Researcher: The target is a DUF1799 domain-containing protein, with this sequence: MTDVWEWAVTKADYCQTCQDLGQDDDCASCEFHPPTLDRLNYTAYEVWARSQTQWRYSTIGGMGGSAPIPTGLDYAGVFAMAKSLDIDLAPGDVQKIQLLERYELKRIRELIDNAK

The starting minibinder is: SNYEEQRKLNLMVMIQDLIKQIIIKMAALAAAEDDDDDDAEKIKKEIKKLIKKLIHNIRLLQQ

The two are predicted to dock like this:
Amino acid sequence: MTDVWEWAVTKADYCQTCQDLGQDDDCASCEFHPPTLDRLNYTAYEVWARSQTQWRYSTIGGMGGSAPIPTGLDYAGVFAMAKSLDIDLAPGDVQKIQLLERYELKRIRELIDNAK
Amino acid sequence: SNYEEQRKLNLMVMIQDLIKQIIIKMAALAAAEDDDDDDAEKIKKEIKKLIKKLIHNIRLLQQ
């Protein structure tokens, strides 16, 4: 699951460029080949991917100065969105979303540190 | 199909990451311009590249 997220944010751009140039003949053996999402993770990944509107932002205490910086997911909003889409979230799915949130916050910190 | 649904979910993840990168780079640009830093032009070019990627992925998602 985290490998699919990491591919999407770091490697998928390379795959799009390769396909645009018609150079996709060896994609199965390519190191940038998209990883397969395990079926047990479909629900968690879908809810997480659709939770883009549920991030909290803050302009305080930041290496970003006055810029809005994501600080974490609003889980009440995540659960309401999932219910509205008729998606049944199990406790295991919530734990998987929390793992992705931790990785995303780490990436956001890295992006801030590397912005110069 | 599952491939099409998975493709759409990955595009959503890519779009969100690009938006966050742009926001962060715009803050860095503002700081560089306040300091008359030579890096301001480099940051502008990086933002333009990210915006082009963002627009491209949004178009793919609408298919």

Modeller: All structures and binding outcomes here are computed predictions, not measurements.

Researcher: Does the Q16L/L60A variant enhance binding to the target?

Modeller: No, it is predicted to reduce binding. Leucine at binder position 16, in the first helix, rests against target Q52 as the glutamine does. Position 60, in the second helix, only grazes target Q16 with either side chain. These contacts don't explain the loss, and the starting sequence remains the working design.

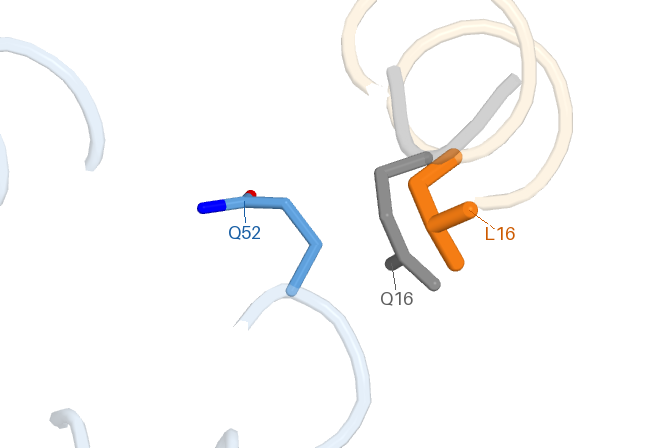
Binder edit Q16L beside target Q52, with the old side chain gray, the new one orange and target residues blue. Each close-up shows one of several predicted models, with close polar atoms joined by dashes; some don't hold up in repeat predictions, and the text doesn't count them.

Researcher: How would you categorise Q21R/D39K: affinity-enhancing, reducing or neutral?

Modeller: Affinity-enhancing, in the prediction. Arginine at first-helix position 21 keeps the contact with target L111, despite the nearby positive charge of target R107. In the second helix, D39 has no stable partner, whereas lysine brushes target A115 and K116. Binder Q16 also gains hydrogen bonds to the backbone of target W48 and A49, so the benefit may lie in how the first helix settles. Both edits enter the working design.

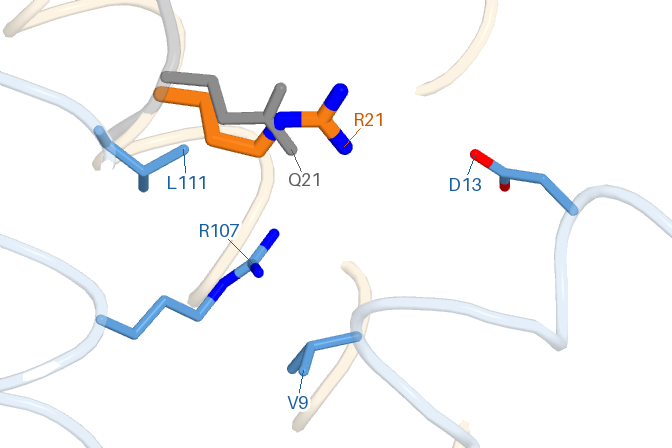
Binder edit Q21R with target V9, D13, R107 and L111.

Researcher: Is the effect of A28V/N57G/L60T on affinity positive, negative or null?

Modeller: Negative, as modelled. Binder position 28 trades target M63 and A115 for L111 and I112, and the binder shifts, with its L9 losing target Y45 and E46. In the second helix, N57G removes a hydrogen bond to target Q16, and L60T loses a light touch there. Valine's bulk or glycine's poor helix propensity could be responsible. None of these edits is kept.

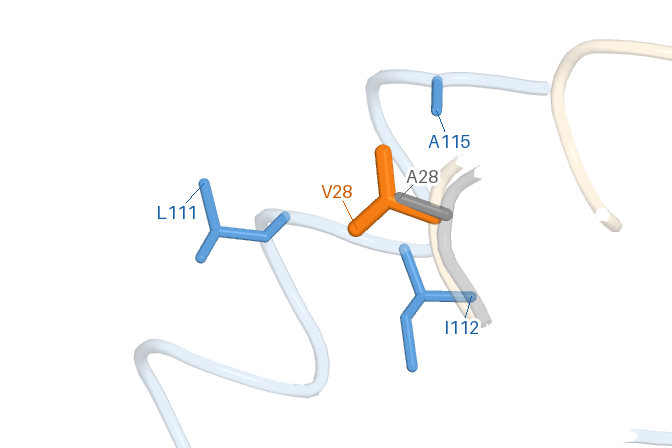
Binder edit A28V with target L111, I112 and A115, the old binder laid onto the new pose.

Researcher: Characterise the binding outcome of N10V/Q16H.

Modeller: Predicted binding is about unchanged. Valine at binder position 10 still lies against target W7 but cannot make asparagine's hydrogen bond to target Y45. Histidine at 16 gives up the backbone bonds to target W48 and A49, keeps Q52 and adds T53. New packing may offset the lost bonds, or those bonds may be worth little. The working design stays as it is.

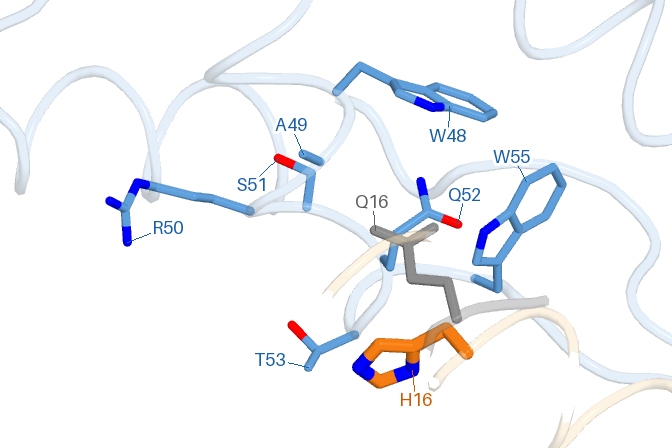
Binder edit Q16H with target W48, A49, Q52 and T53.

Researcher: Does L9E/M12L bind more tightly than the working design?

Modeller: No, it is predicted to bind far less tightly, and it is discarded. In the working design, binder L9 nestles against target Y45, E46 and A49, while binder M12 covers target A49 and R50. The variant cannot be placed reliably, so its contacts are unknown. Plausibly, glutamate pays for partly burying a charge beside the negative target E46, though M12L may contribute.

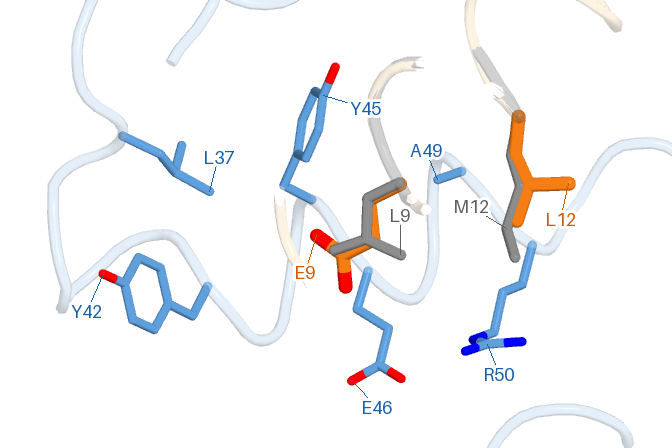
Binder edits L9E/M12L with target Y45, E46, A49 and R50, the variant laid onto the earlier design's pose.

Researcher: Would you keep M14E/K20Y or drop it?

Modeller: Drop it; predicted binding suffers badly, and no dependable arrangement emerges. Binder M14 normally sits on target A8 and A12, a nonpolar patch that offers a carboxylate little. Binder K20 runs along target W55, P70 and I108 and forms a salt bridge with E104. Tyrosine is bulkier and cannot supply that charge, so either edit could do the damage.

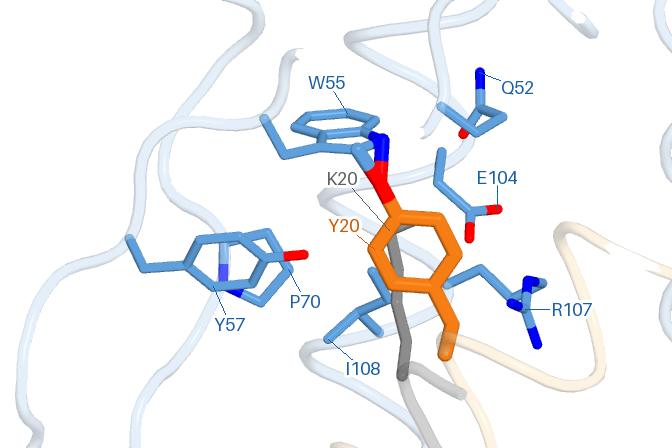
Binder edit K20Y with target W55, P70, E104 and I108.

Researcher: Does Q16A/H56R enhance binding?

Modeller: Yes, it is expected to. Histidine at binder position 56 only skims target Q16, while arginine packs against it and reaches target D20 for a salt bridge. Alanine at binder position 16 keeps touching target Q52 without the backbone bonds to W48 and A49, again suggesting that those are dispensable. The salt bridge is an attractive explanation, but this round doesn't separate the edits. Both join the working design.

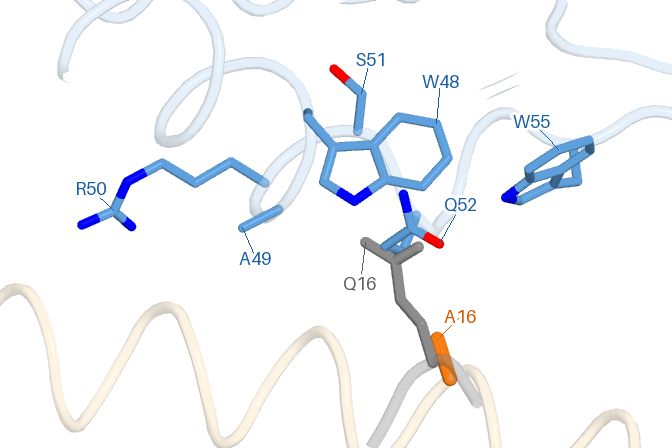
Binder edit Q16A with target W48, A49 and Q52.

Researcher: Is L9K/I24Y affinity-enhancing, reducing or neutral?

Modeller: Strongly affinity-reducing, by prediction, so neither edit stays. Binder L9 lies against target Y45, E46, A49 and R50, and binder I24 meets target L111 and I112. The variant's placement is too uncertain to show new contacts. Lysine may be too polar for the leucine's site, and tyrosine may be too large for the isoleucine's.

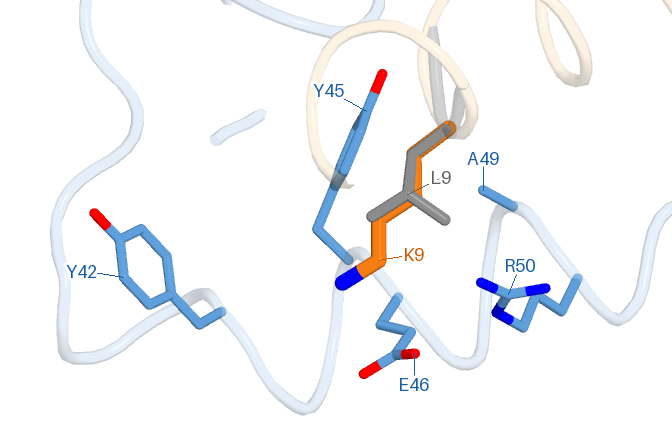
Binder edit L9K with target Y45, E46, A49 and R50, the variant laid onto the earlier design's pose.

Researcher: Is the effect of V13K/R21E positive, negative or null?

Modeller: The computed effect is strongly negative, with no trustworthy bound structure. Binder V13 fits against target A8 and A49, where a long, charged lysine probably lacks room. Glutamate at 21 might seem a better neighbour for target R107 than arginine, but it also replaces a side chain resting on target L111. Any benefit is hidden in this pair, and the working design stands.

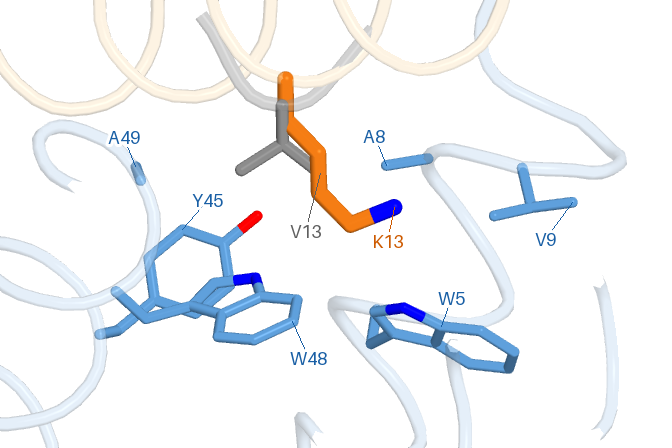
Binder edit V13K with target A8, V9, W48 and A49.

Researcher: How would you characterise Q6E/L18N/K53N?

Modeller: Improved binding, as predicted. Binder Q6 makes only glancing contact with target L37 and Y42, whereas glutamate packs against L37 and hydrogen-bonds to its backbone. Binder L18 has no consistent partner, but asparagine there bonds to target D13. K53N surrenders a salt bridge to that same aspartate while staying in contact. The new hydrogen bonds may outweigh that loss, and all three edits are carried forward.

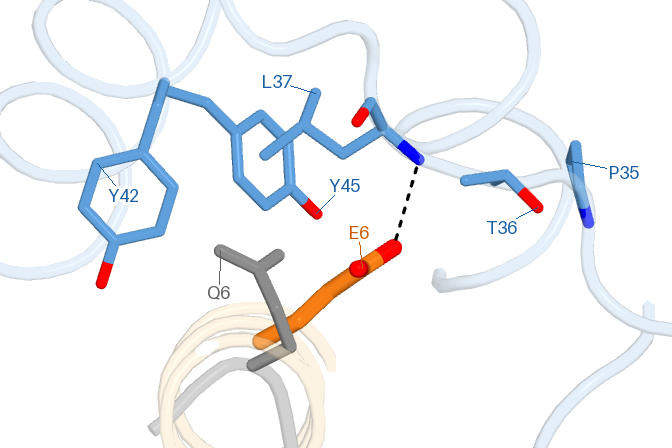
Binder edit Q6E with target P35, T36, L37 and Y42.

Researcher: Does L9F/D17E bind more tightly than this new working design?

Modeller: No, far less tightly in the prediction, with no convincing placement. Binder L9 is now surrounded by target Y42, Y45, E46, A49 and R50, and binder D17 touches target V9 and pairs with R107. Both edits preserve chemical character but add size, so crowding is a reasonable guess. They are set aside.

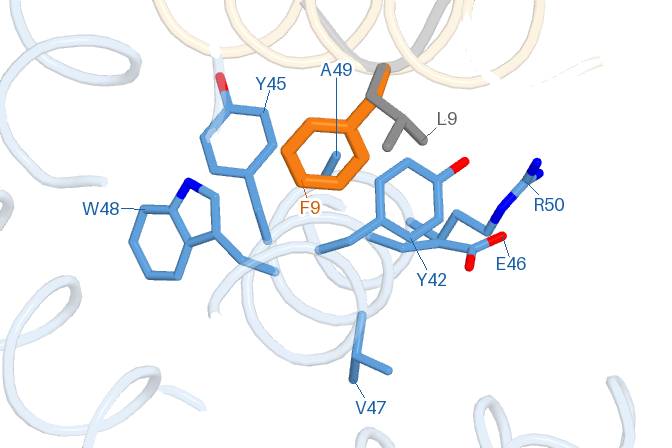
Binder edit L9F with target Y42, Y45, E46, A49 and R50, the variant laid onto the earlier design's pose.

Researcher: Keep or drop R21M/N53S?

Modeller: Drop it; modelled binding falls sharply. Methionine at binder position 21 retains target L111 and removes the like charge near R107, but loses arginine's hydrogen bond to the backbone of target V9. Serine at 53 scarcely reaches target D13, which asparagine packs against. Binder I24 and A28 also lose target L111 and A115, respectively. These losses appear to outweigh any relief of repulsion.

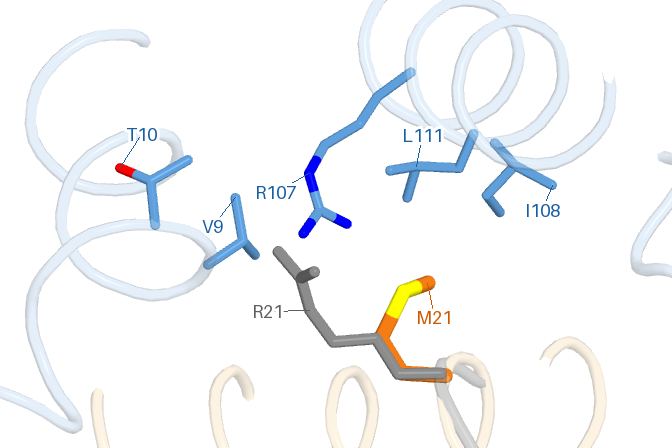
Binder edit R21M with target V9, R107 and L111.

Researcher: Does E5N/E6S/D17E enhance binding?

Modeller: No, it reduces predicted binding and is not kept. Binder E5's salt bridge to target R50 disappears, as does binder E6's hold on target L37, and neither replacement finds a lasting partner. Glutamate at 17 keeps target V9 and the R107 salt bridge, but lies near the negative target E104. Since D17E permits a defined complex here, L9F looks the likelier cause of the earlier collapse, though neither appears alone.

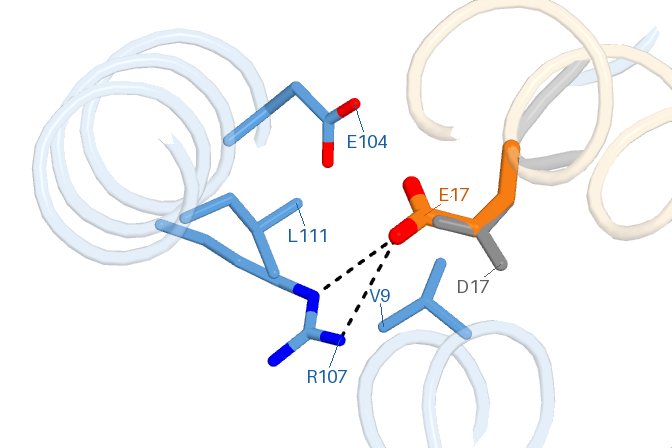
Binder edit D17E with target V9, E104 and R107.

Researcher: Which category fits N10V/N53Y/N57K: enhancing, reducing or neutral?

Modeller: Reducing, with a large fall in predicted affinity. Binder V10 again keeps target W7 and loses the bond to Y45. Tyrosine at 53 leaves target D13 and just brushes T17. Lysine at 57 turns a hydrogen bond with target D13 into a salt bridge, and binder R21 also pairs with D13, yet binder V13 loses target A8. N10V was tolerated alongside Q16H, which casts suspicion on the second-helix edits. The working design is unchanged.

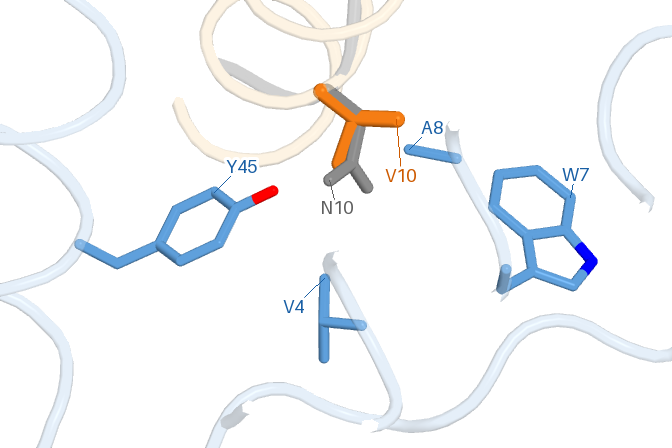
Binder edit N10V with target V4, W7, A8 and Y45.

Researcher: Is N18K/K20I/A28S positive, negative or null for affinity?

Modeller: Roughly null, as computed. Isoleucine at binder position 20 packs against target P70 and I108 but forfeits lysine's salt bridge to E104 and hydrogen bond to Q52. Lysine at 18 replaces a hydrogen bond to target D13 with a salt bridge. Serine at 28 bonds to the backbone of target A115, where alanine simply packs. Gains and losses may cancel, and the edits are not adopted.

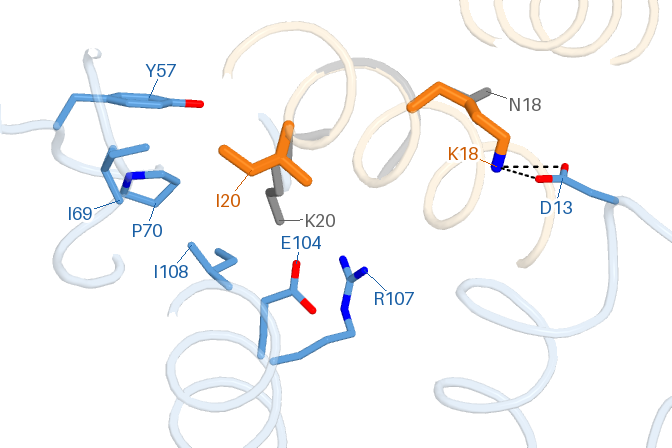
Binder edits K20I/N18K with target D13, P70, E104 and I108.

Researcher: Characterise the outcome of E6Q/A16Q/D35P.

Modeller: Impaired binding, according to the prediction. Glutamine at binder position 6 still touches target L37 but lacks the backbone hydrogen bond. Glutamine at 16 meets target Q52 just as alanine does, and loop position 35 has no regular target contact either way. Binder R21 also loses its bond to target V9. The lost bonds may explain the result, although proline could alter the loop. These edits are left out.

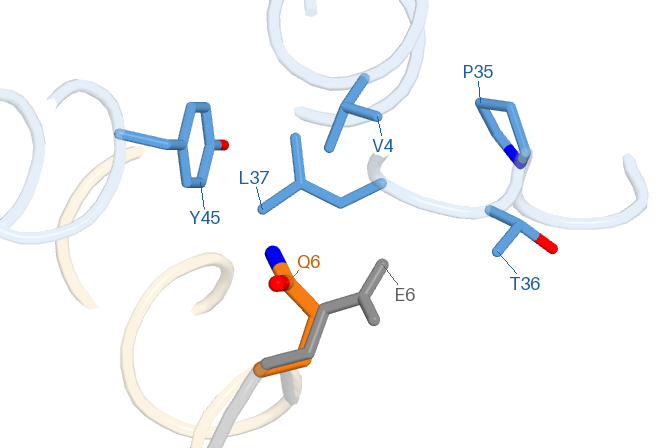
Binder edit E6Q with target P35, T36 and L37.

Researcher: Which design comes out best overall?

Modeller: The working design carrying Q6E/Q16A/L18N/Q21R/D39K/K53N/H56R. It is predicted to bind far better than the start, with a confidently modelled interface. Its sequence is: SNYEEERKLNLMVMIADNIKRIIIKMAALAAAEDDDDDKAEKIKKEIKKLIKNLIRNIRLLQQ

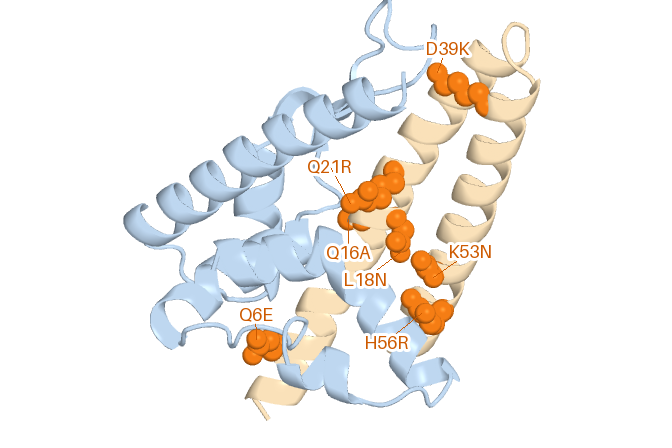
The whole final complex, with the target pale blue, the binder pale orange and side chains that differ from the start as orange spheres.

Researcher: What does this target want from a binder?

Modeller: The predictions favor a first helix with a closely fitting nonpolar face: binder L9 against target Y42, Y45 and A49, binder M12, V13 and M14 over the target's alanines, and binder I24 against target L111 and I112. Alanine suffices at position 16.

Around that face, they favor well-placed polar side chains. Binder E5 and D17 pair with target R50 and R107, while binder E6 and R21 bond to the backbone of target L37 and V9. Binder K20 pairs with target E104, though isoleucine is tolerated there alongside other edits. Target D13 suits asparagines at binder positions 18, 53 and 57, with binder R56 bridging both it and target D20.

The predictions argue against charge or aromatic bulk on the nonpolar face, especially at position 9, and against giving up the backbone bonds at 6 and 21. Extra salt bridges to target D13 don't assure a predicted gain. Because every round combines edits, each preference for a single position remains an inference.